The target is a DUF397 domain-containing protein from Streptomyces.

Target sequence (residues named without a prefix): MNPVGCDGYEEHPLLHTRVRDTASRGEGELTAVTHELRGDGRSVRIAHIRPASGIEWTTSADNIRAAFEDPGAPTHRTA

Starting antibody Fv (heavy chain H:, light chain L:, each numbered sequentially): VH: QITLKESGPTLVKPTQTLTLTCTFSGFSLSTSKIGVSWIRQPPGKALEWLASIAGNRNNVYNPSLKSRLTVTKDTSKNQVVLTMTNMDPVDTATYYCARTLAGRFDYWGQGTLVTVSS VL: DIQMTQSPSSLSTSVGDRVTITCRASQDIYSFLAWYQQKPGKAPKLLIYDASYLQSGVASRFSGSGSGTDFTFTISSLQPEDVATYFCQQKNEKSMTFGQGTKLEIK

Predicted structure:
Amino acid sequence: MNPVGCDGYEEHPLLHTRVRDTASRGEGELTAVTHELRGDGRSVRIAHIRPASGIEWTTSADNIRAAFEDPGAPTHRTA
Amino acid sequence: QITLKESGPTLVKPTQTLTLTCTFSGFSLSTSKIGVSWIRQPPGKALEWLASIAGNRNNVYNPSLKSRLTVTKDTSKNQVVLTMTNMDPVDTATYYCARTLAGRFDYWGQGTLVTVSS
Amino acid sequence: DIQMTQSPSSLSTSVGDRVTITCRASQDIYSFLAWYQQKPGKAPKLLIYDASYLQSGVASRFSGSGSGTDFTFTISSLQPEDVATYFCQQKNEKSMTFGQGTKLEIK
């Protein structure tokens, strides 16, 4: 289990590395994983991803994977 | 440009409640990644974290002071308010607000000196 | 609460010297450590976060290392403008705590 600070930030092993969001297929740097409250009181794990453009998006932390270059991989740039 | 500024009284009598406002610009608490924290520094002494608040996470308080502290926000005004009850001369310090990102304080206000004396 | 102990408490050295400051946590804080510079009358300035990551806009002569309980902050070649007090800061599951500071002067 990854450590979580009192401020709700998780020390995820992929922090500061390039990740792929399997839901959107986008790639970028994992800048944070936050534990956030939902309207029903449940806590969810949210990954924050910054692409080369600098405009971050979010996804479930369960959707992220380490990103590796391989032959035939599509371009990793976001529009 | 990211800025924060503390405002409120500079002199408080013992037992009174201190209310300080942090007004900030250049970022919003509507994003879940960013928070605001209150930190104080008695003259010549170490910094002491008091409380943190963010848009969609629980407020967090220094456990040794939790019974005396409340932090609230008004995201439409870009303001965070600290309330600290039962002030004592040992609470004399410079009070800072700071933008908080992953447990670090990357932008700080200039600070406001609050003196607690009769 | 976690205690953060810095060494040394003060330091006087020459321009161009390598400066090393250490910070010890009373329990494992993984890499949850930041370093700040504070000049008299000013708010602290974040230099290093997550033990070793340089904050944007901070000179490359500043660096940090360590994990667990023992952390080191280094200025590779001291400059006149580096005269300040330096603090470490941790976070854990309960709180955020600062070290008592190291006052750095030029002799």

All structures and binding outcomes here come from computer predictions rather than measurements.

How would H:K33->Q together with L:K91->N change the interaction with the target?

The pair is predicted to weaken it, so the starting design remains the running best. In CDR-H1, H:Q33 keeps the backbone hydrogen bond to Y9 and the packing against H48, but loses the lysine's salt bridge with E56 and hydrogen bond to T31. In CDR-L3, L:N91 trades a salt bridge with D7 and contact with G5 for hydrogen bonds to D7 and the C6 backbone. Leaving these acidic residues without their positive partners is a likely cost, though neither mutation can be blamed alone.

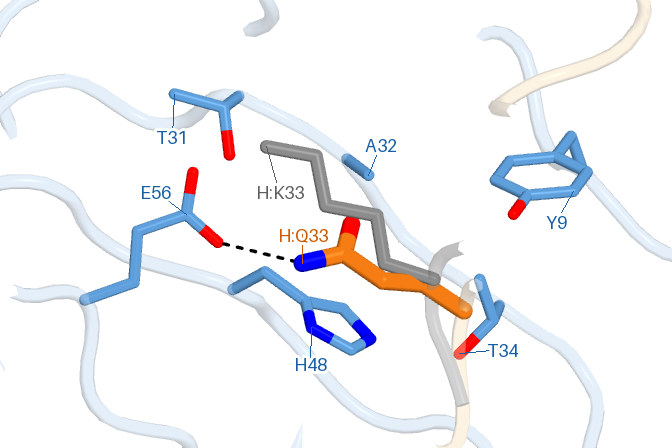
H:K33->Q near Y9, T31, H48 and E56, with the old side chain in gray, the new one in orange and target residues in blue. Throughout, dashed lines are the polar contacts of just the one model drawn; the discussion ignores those that don't recur across predictions.

In which direction does L:E93->S push binding?

Nowhere much: predicted binding stays put, and the mutation is not kept. Glutamate and serine alike only graze V4, G5 and C6 from this CDR-L3 position. A backbone hydrogen bond between H:N56 and L37 disappears without evident cost.

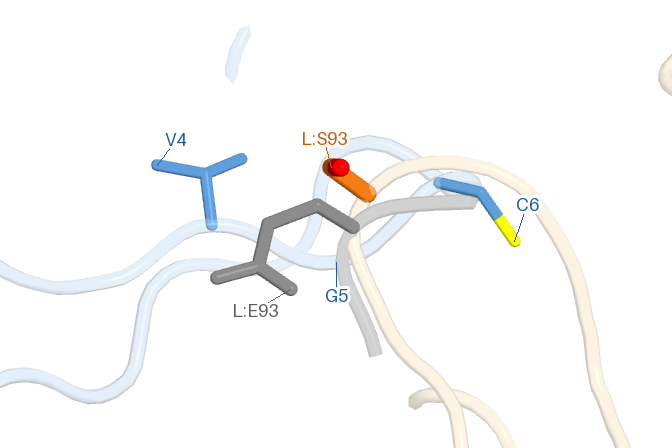
L:E93->S beside the target's V4, G5 and C6.

Does combining L:F32->K with L:Y49->L leave affinity intact?

No, predicted affinity drops, and the running best stands. L:F32 in CDR-L1 rests against P3 and E11, while the framework residue L:Y49 hardly reaches H16. The variant cannot be placed reliably on the target, so its contacts are unknown. Losing the ring over P3 is a plausible cause, but the framework mutation may contribute.

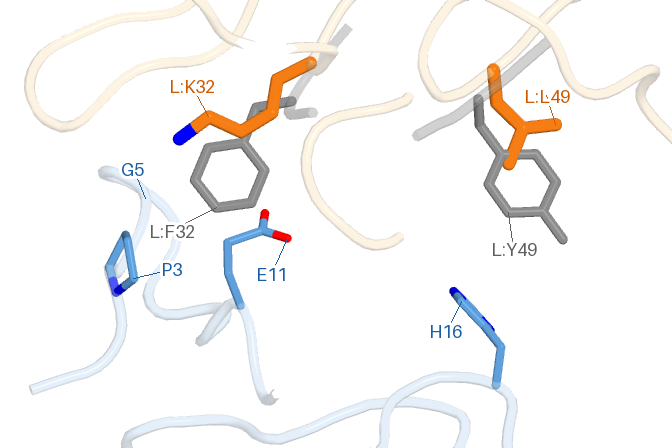
L:F32->K and L:Y49->L with the target's P3, G5, E11 and H16.

Is L:Y30->F an upgrade over the running best?

No, it is predicted to be a sideways move, and tyrosine stays. Either ring lies against P3 from CDR-L1, which suggests that the hydroxyl adds little in this setting.

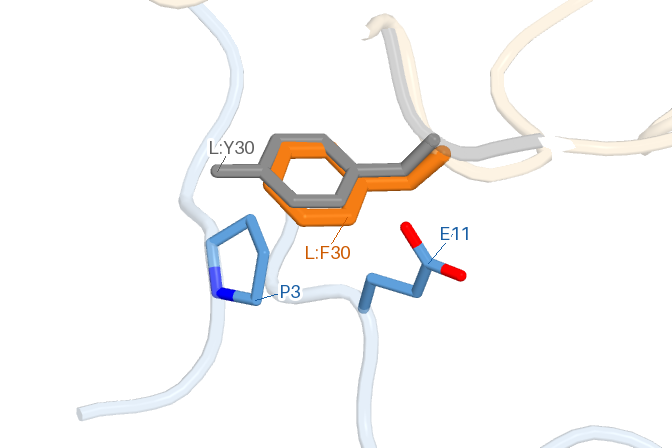
L:Y30->F near the target's P3 and E11.

What is the binding consequence of H:R57->H?

Essentially unaltered binding is expected, so arginine is retained. This CDR-H2 residue gives up a hydrogen bond to the D7 backbone and packing on Y9, and the histidine leans on D7 instead. Elsewhere, the L:S31 backbone gains a hydrogen bond to E11 while H:N56 loses its bond to L37. The gains and losses may roughly cancel.

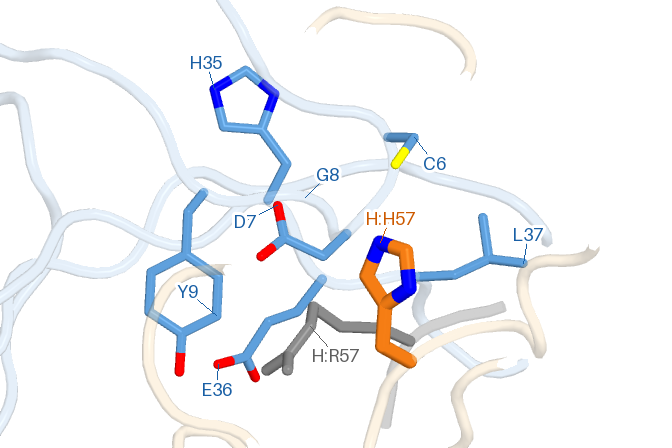
H:R57->H among the target's D7, G8, Y9, E36 and L37.

With H:L101->I, is binding tightened or loosened?

Seemingly neither, according to the prediction, and leucine stays. Both isomers sit in CDR-H3 at the very edge of contact with Y9, so moving the side-chain branch probably has little to act on. Added packing between H:K33 and E56 brings no clear benefit.

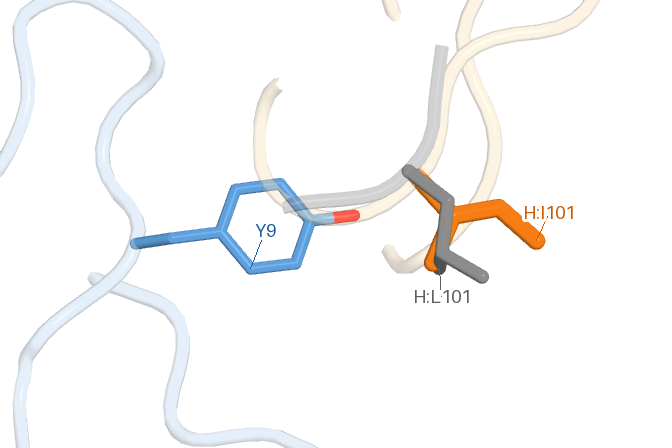
H:L101->I beside the target's Y9.

How would L:K94->V change the interaction?

It likely wouldn't: computed binding is about the same, and the variant is set aside. Lysine and valine both just brush C6 from CDR-L3. The lysine has no acidic partner on the target, which may be why its charge is dispensable.

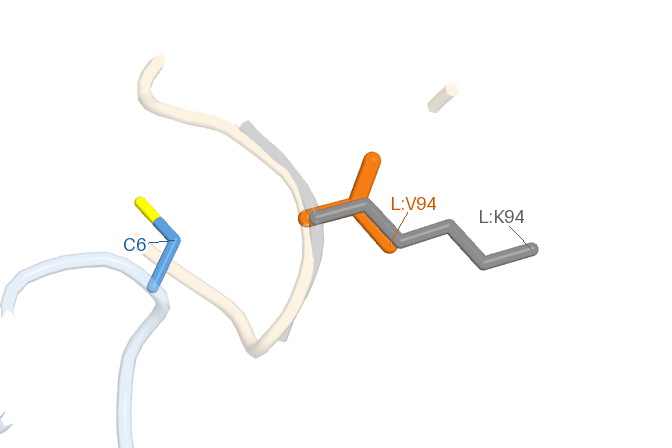
L:K94->V beside the target's C6.

In which direction does L:F32->W push binding?

Sharply upward in the prediction, making this variant the running best. Phenylalanine covers P3 and E11; tryptophan keeps both, extends over V4 and G5, and hydrogen bonds to E11. The indole seems well matched to this target loop, offering a broad face for proline, valine and glycine along with an NH donor that phenylalanine lacks. H:N58 also comes to rest against L37.

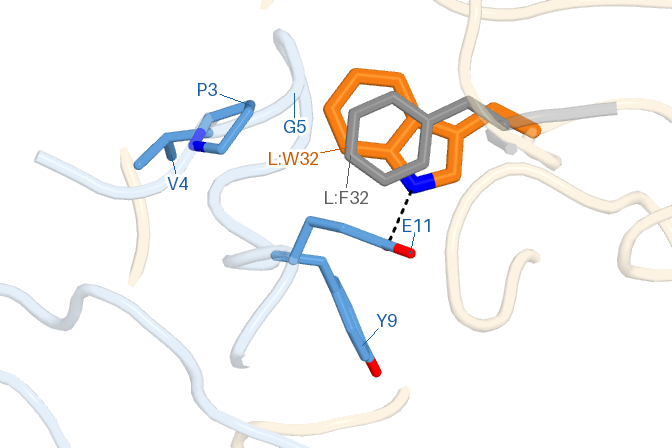
L:F32->W with the target's P3, V4, G5 and E11.

Does H:R57->T combined with L:W32->R leave affinity intact?

No, predicted affinity falls steeply, and neither mutation is kept. In the running best, H:R57 bonds to the D7 backbone and lies against Y9 and E36, while L:W32 spans P3 to G5 and E11. Modelling gives no trustworthy arrangement for the variant. Removing the indole probably matters, but its share cannot be separated from that of the heavy-chain mutation.

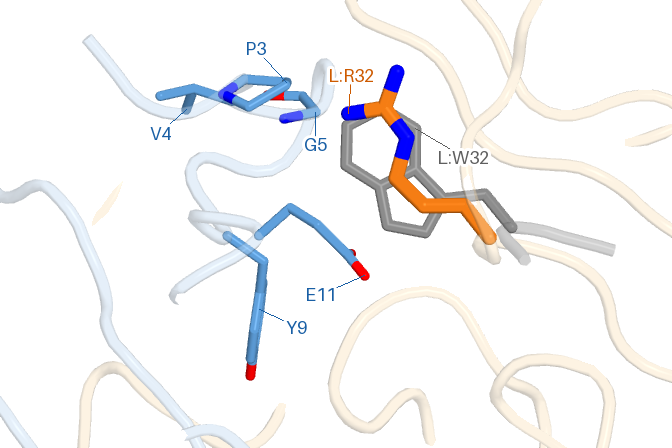
L:W32->R with the target's P3, V4, G5 and E11.

Is H:N58->P together with H:A102->G an upgrade over the running best?

Yes, it is a predicted upgrade, and both are carried forward alongside L:W32. In CDR-H2, proline packs against L37 as asparagine does. In CDR-H3, removing the alanine methyl turns packing on Y9 into glancing contact with D7 and Y9, while over in CDR-L1, L:Y30 gains contact with E11. These contacts do not clearly explain the gain. Proline restricts a backbone and glycine frees it, so either loop may settle more comfortably.

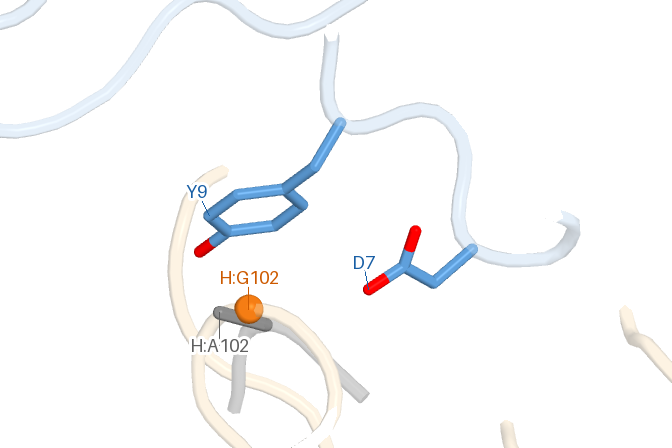
H:A102->G near the target's D7 and Y9.

What does L:Y30->D mean for binding?

Greatly reduced binding is predicted, so tyrosine remains. Its ring packs against both P3 and E11, whereas aspartate loses P3 and brings a negative charge up against E11. Lost packing and repulsion probably act together. Given the earlier tolerance of phenylalanine, this position appears to prefer an uncharged ring.

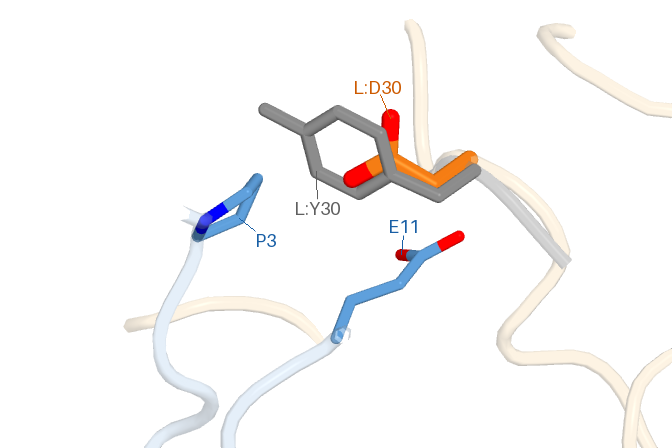
L:Y30->D near the target's P3 and E11.

With H:V60->F and L:Y53->A, is binding tightened or loosened?

Loosened, by the look of the model, and the pair is dropped. In CDR-H2, phenylalanine keeps valine's contact with C6 and also reaches D7. In CDR-L2, alanine loses the tyrosine's packing on H16 and finds no stable replacement. That loss may outweigh the added contact, or the larger heavy-chain residue may itself fit poorly.

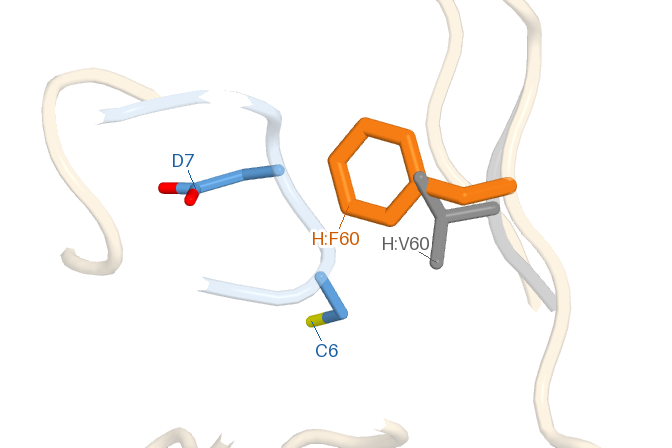
H:V60->F beside the target's C6 and D7.

How would H:S32->Y with H:G102->L change the interaction?

They are expected to weaken it greatly, leaving the running best unchanged. In CDR-H1, tyrosine still touches E36 but lacks serine's hydrogen bond to it. H:L102 packs against Y9 and A32, where glycine only skims D7 and Y9. More contact need not mean a better fit: the lost bond, the added bulk at either site, or both could be responsible.

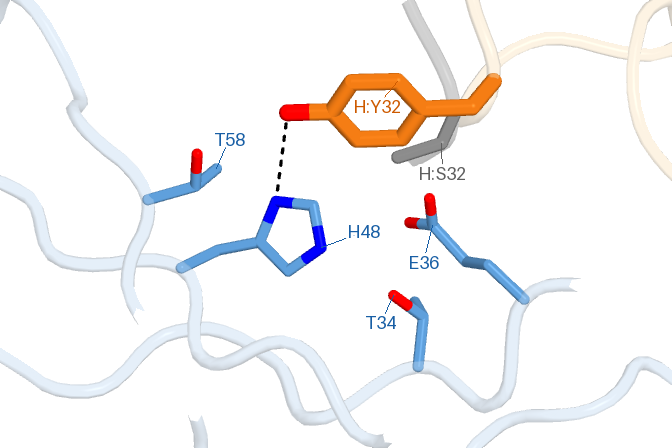
H:S32->Y near the target's T34, E36 and H48.

In which direction do L:D50->L and L:Y53->L push binding?

Downward, as computed, so neither is adopted. Both CDR-L2 residues engage H16, aspartate through a hydrogen bond and tyrosine through packing. L:L50 scarcely reaches it, L:L53 has no lasting target contact, and L:Y30 slips off E11. Histidine is both polar and aromatic, so leucines probably make poor substitutes for these partners.

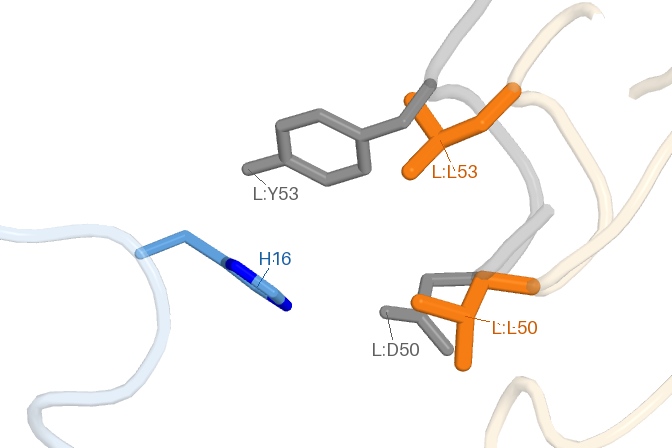
L:D50->L and L:Y53->L around the target's H16.

Does H:P58->A leave affinity intact?

Yes, modelled affinity is intact, though with no clear gain proline stays. Alanine makes only faint contact with L37, and H:N56 stops packing on E36. Proline's ring therefore seems inessential, hinting that the earlier paired gain owes more to H:G102 or to removing the asparagine.

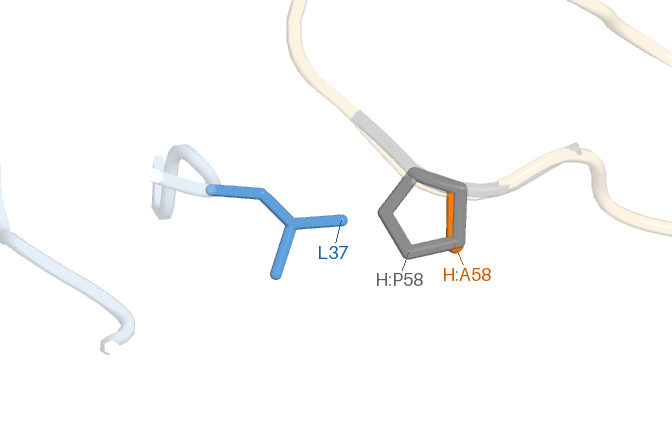
H:P58->A beside the target's L37.

Is L:W32->K an upgrade over the running best?

No, it is a large predicted downgrade, and tryptophan is retained. Lysine forms a salt bridge with E11 but leaves P3, V4 and G5. Although L:K91 picks up contact with G5, L:Y30 loses its packing on E11 and H:N56 its packing on E36. A matching charge apparently cannot replace broad aromatic coverage, consistent with the other variants carrying lysine or arginine here.

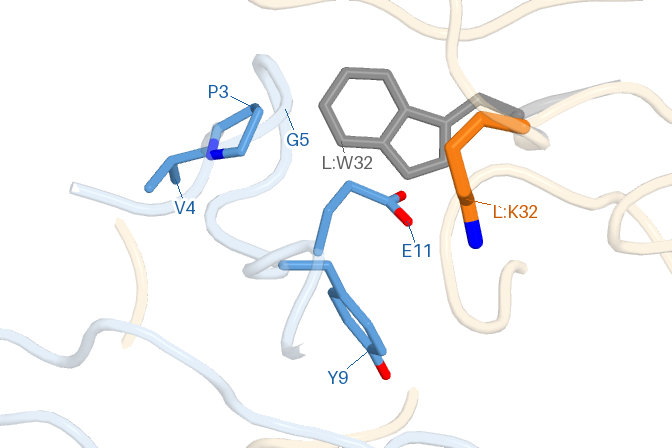
L:W32->K with the target's P3, V4, G5 and E11.

What is the binding consequence of H:N56->Y?

Enhanced binding is predicted, and the variant becomes the running best. This CDR-H2 position keeps its packing on E36 and its backbone bond with L37, and now also hydrogen bonds to the D7 backbone. H:R57 gives up its own bond there and rests on G8, H:K33 gains packing on Y9, and H:S32 loses packing on E36. The longer tyrosine may help by linking the target's strand to its loop.

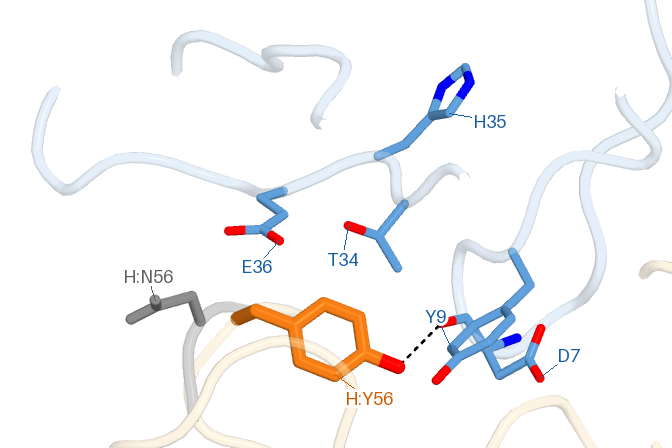
H:N56->Y among the target's D7, Y9, H35 and E36.

Which design comes out best overall?

It carries H:N56->Y, H:N58->P, H:A102->G and L:F32->W, and is predicted to bind far better than the start.

Its sequence is: VH: QITLKESGPTLVKPTQTLTLTCTFSGFSLSTSKIGVSWIRQPPGKALEWLASIAGYRPNVYNPSLKSRLTVTKDTSKNQVVLTMTNMDPVDTATYYCARTLGGRFDYWGQGTLVTVSS VL: DIQMTQSPSSLSTSVGDRVTITCRASQDIYSWLAWYQQKPGKAPKLLIYDASYLQSGVASRFSGSGSGTDFTFTISSLQPEDVATYFCQQKNEKSMTFGQGTKLEIK

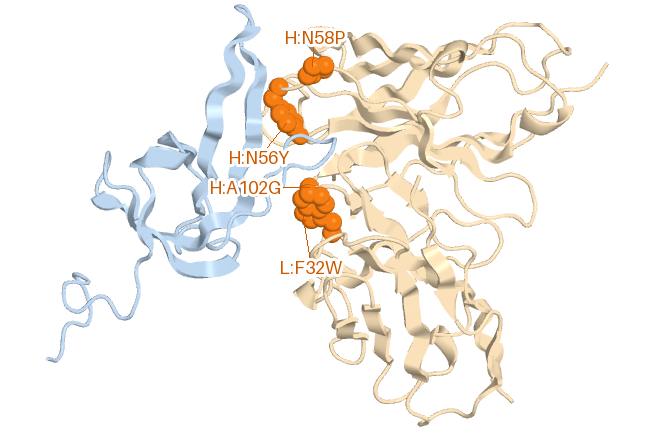
The whole final complex, with the target in pale blue, the binder in pale orange and side chains that differ from the start as orange spheres.

What does this target want from a binder?

The predictions favor aromatic coverage of the loop from P3 to E11, above all tryptophan at L:32, supported by a ring at L:30. They also favor tyrosine at H:56, reaching from E36 and L37 to D7. Around these, backbone bonds from H:G102, H:G103 and L:N92 hold Y9, D7 and C6, while H:V60 and L:M96 pack against C6.

With less certainty, because the evidence comes from paired mutations, they favor lysines at H:33 and L:91 opposite E56 and D7, aspartate at L:50 and tyrosine at L:53 around H16, serine at H:32 and glycine at H:102. Positions H:57, H:58, H:101, L:93 and L:94 tolerate the single mutations tried.

The predictions argue most clearly against an acid at L:30 and against exchanging the ring at L:32 for a positive charge. More tentatively, they discourage removing the salt bridges, stripping H16 of its partners, or adding bulk at H:32 and H:102 together.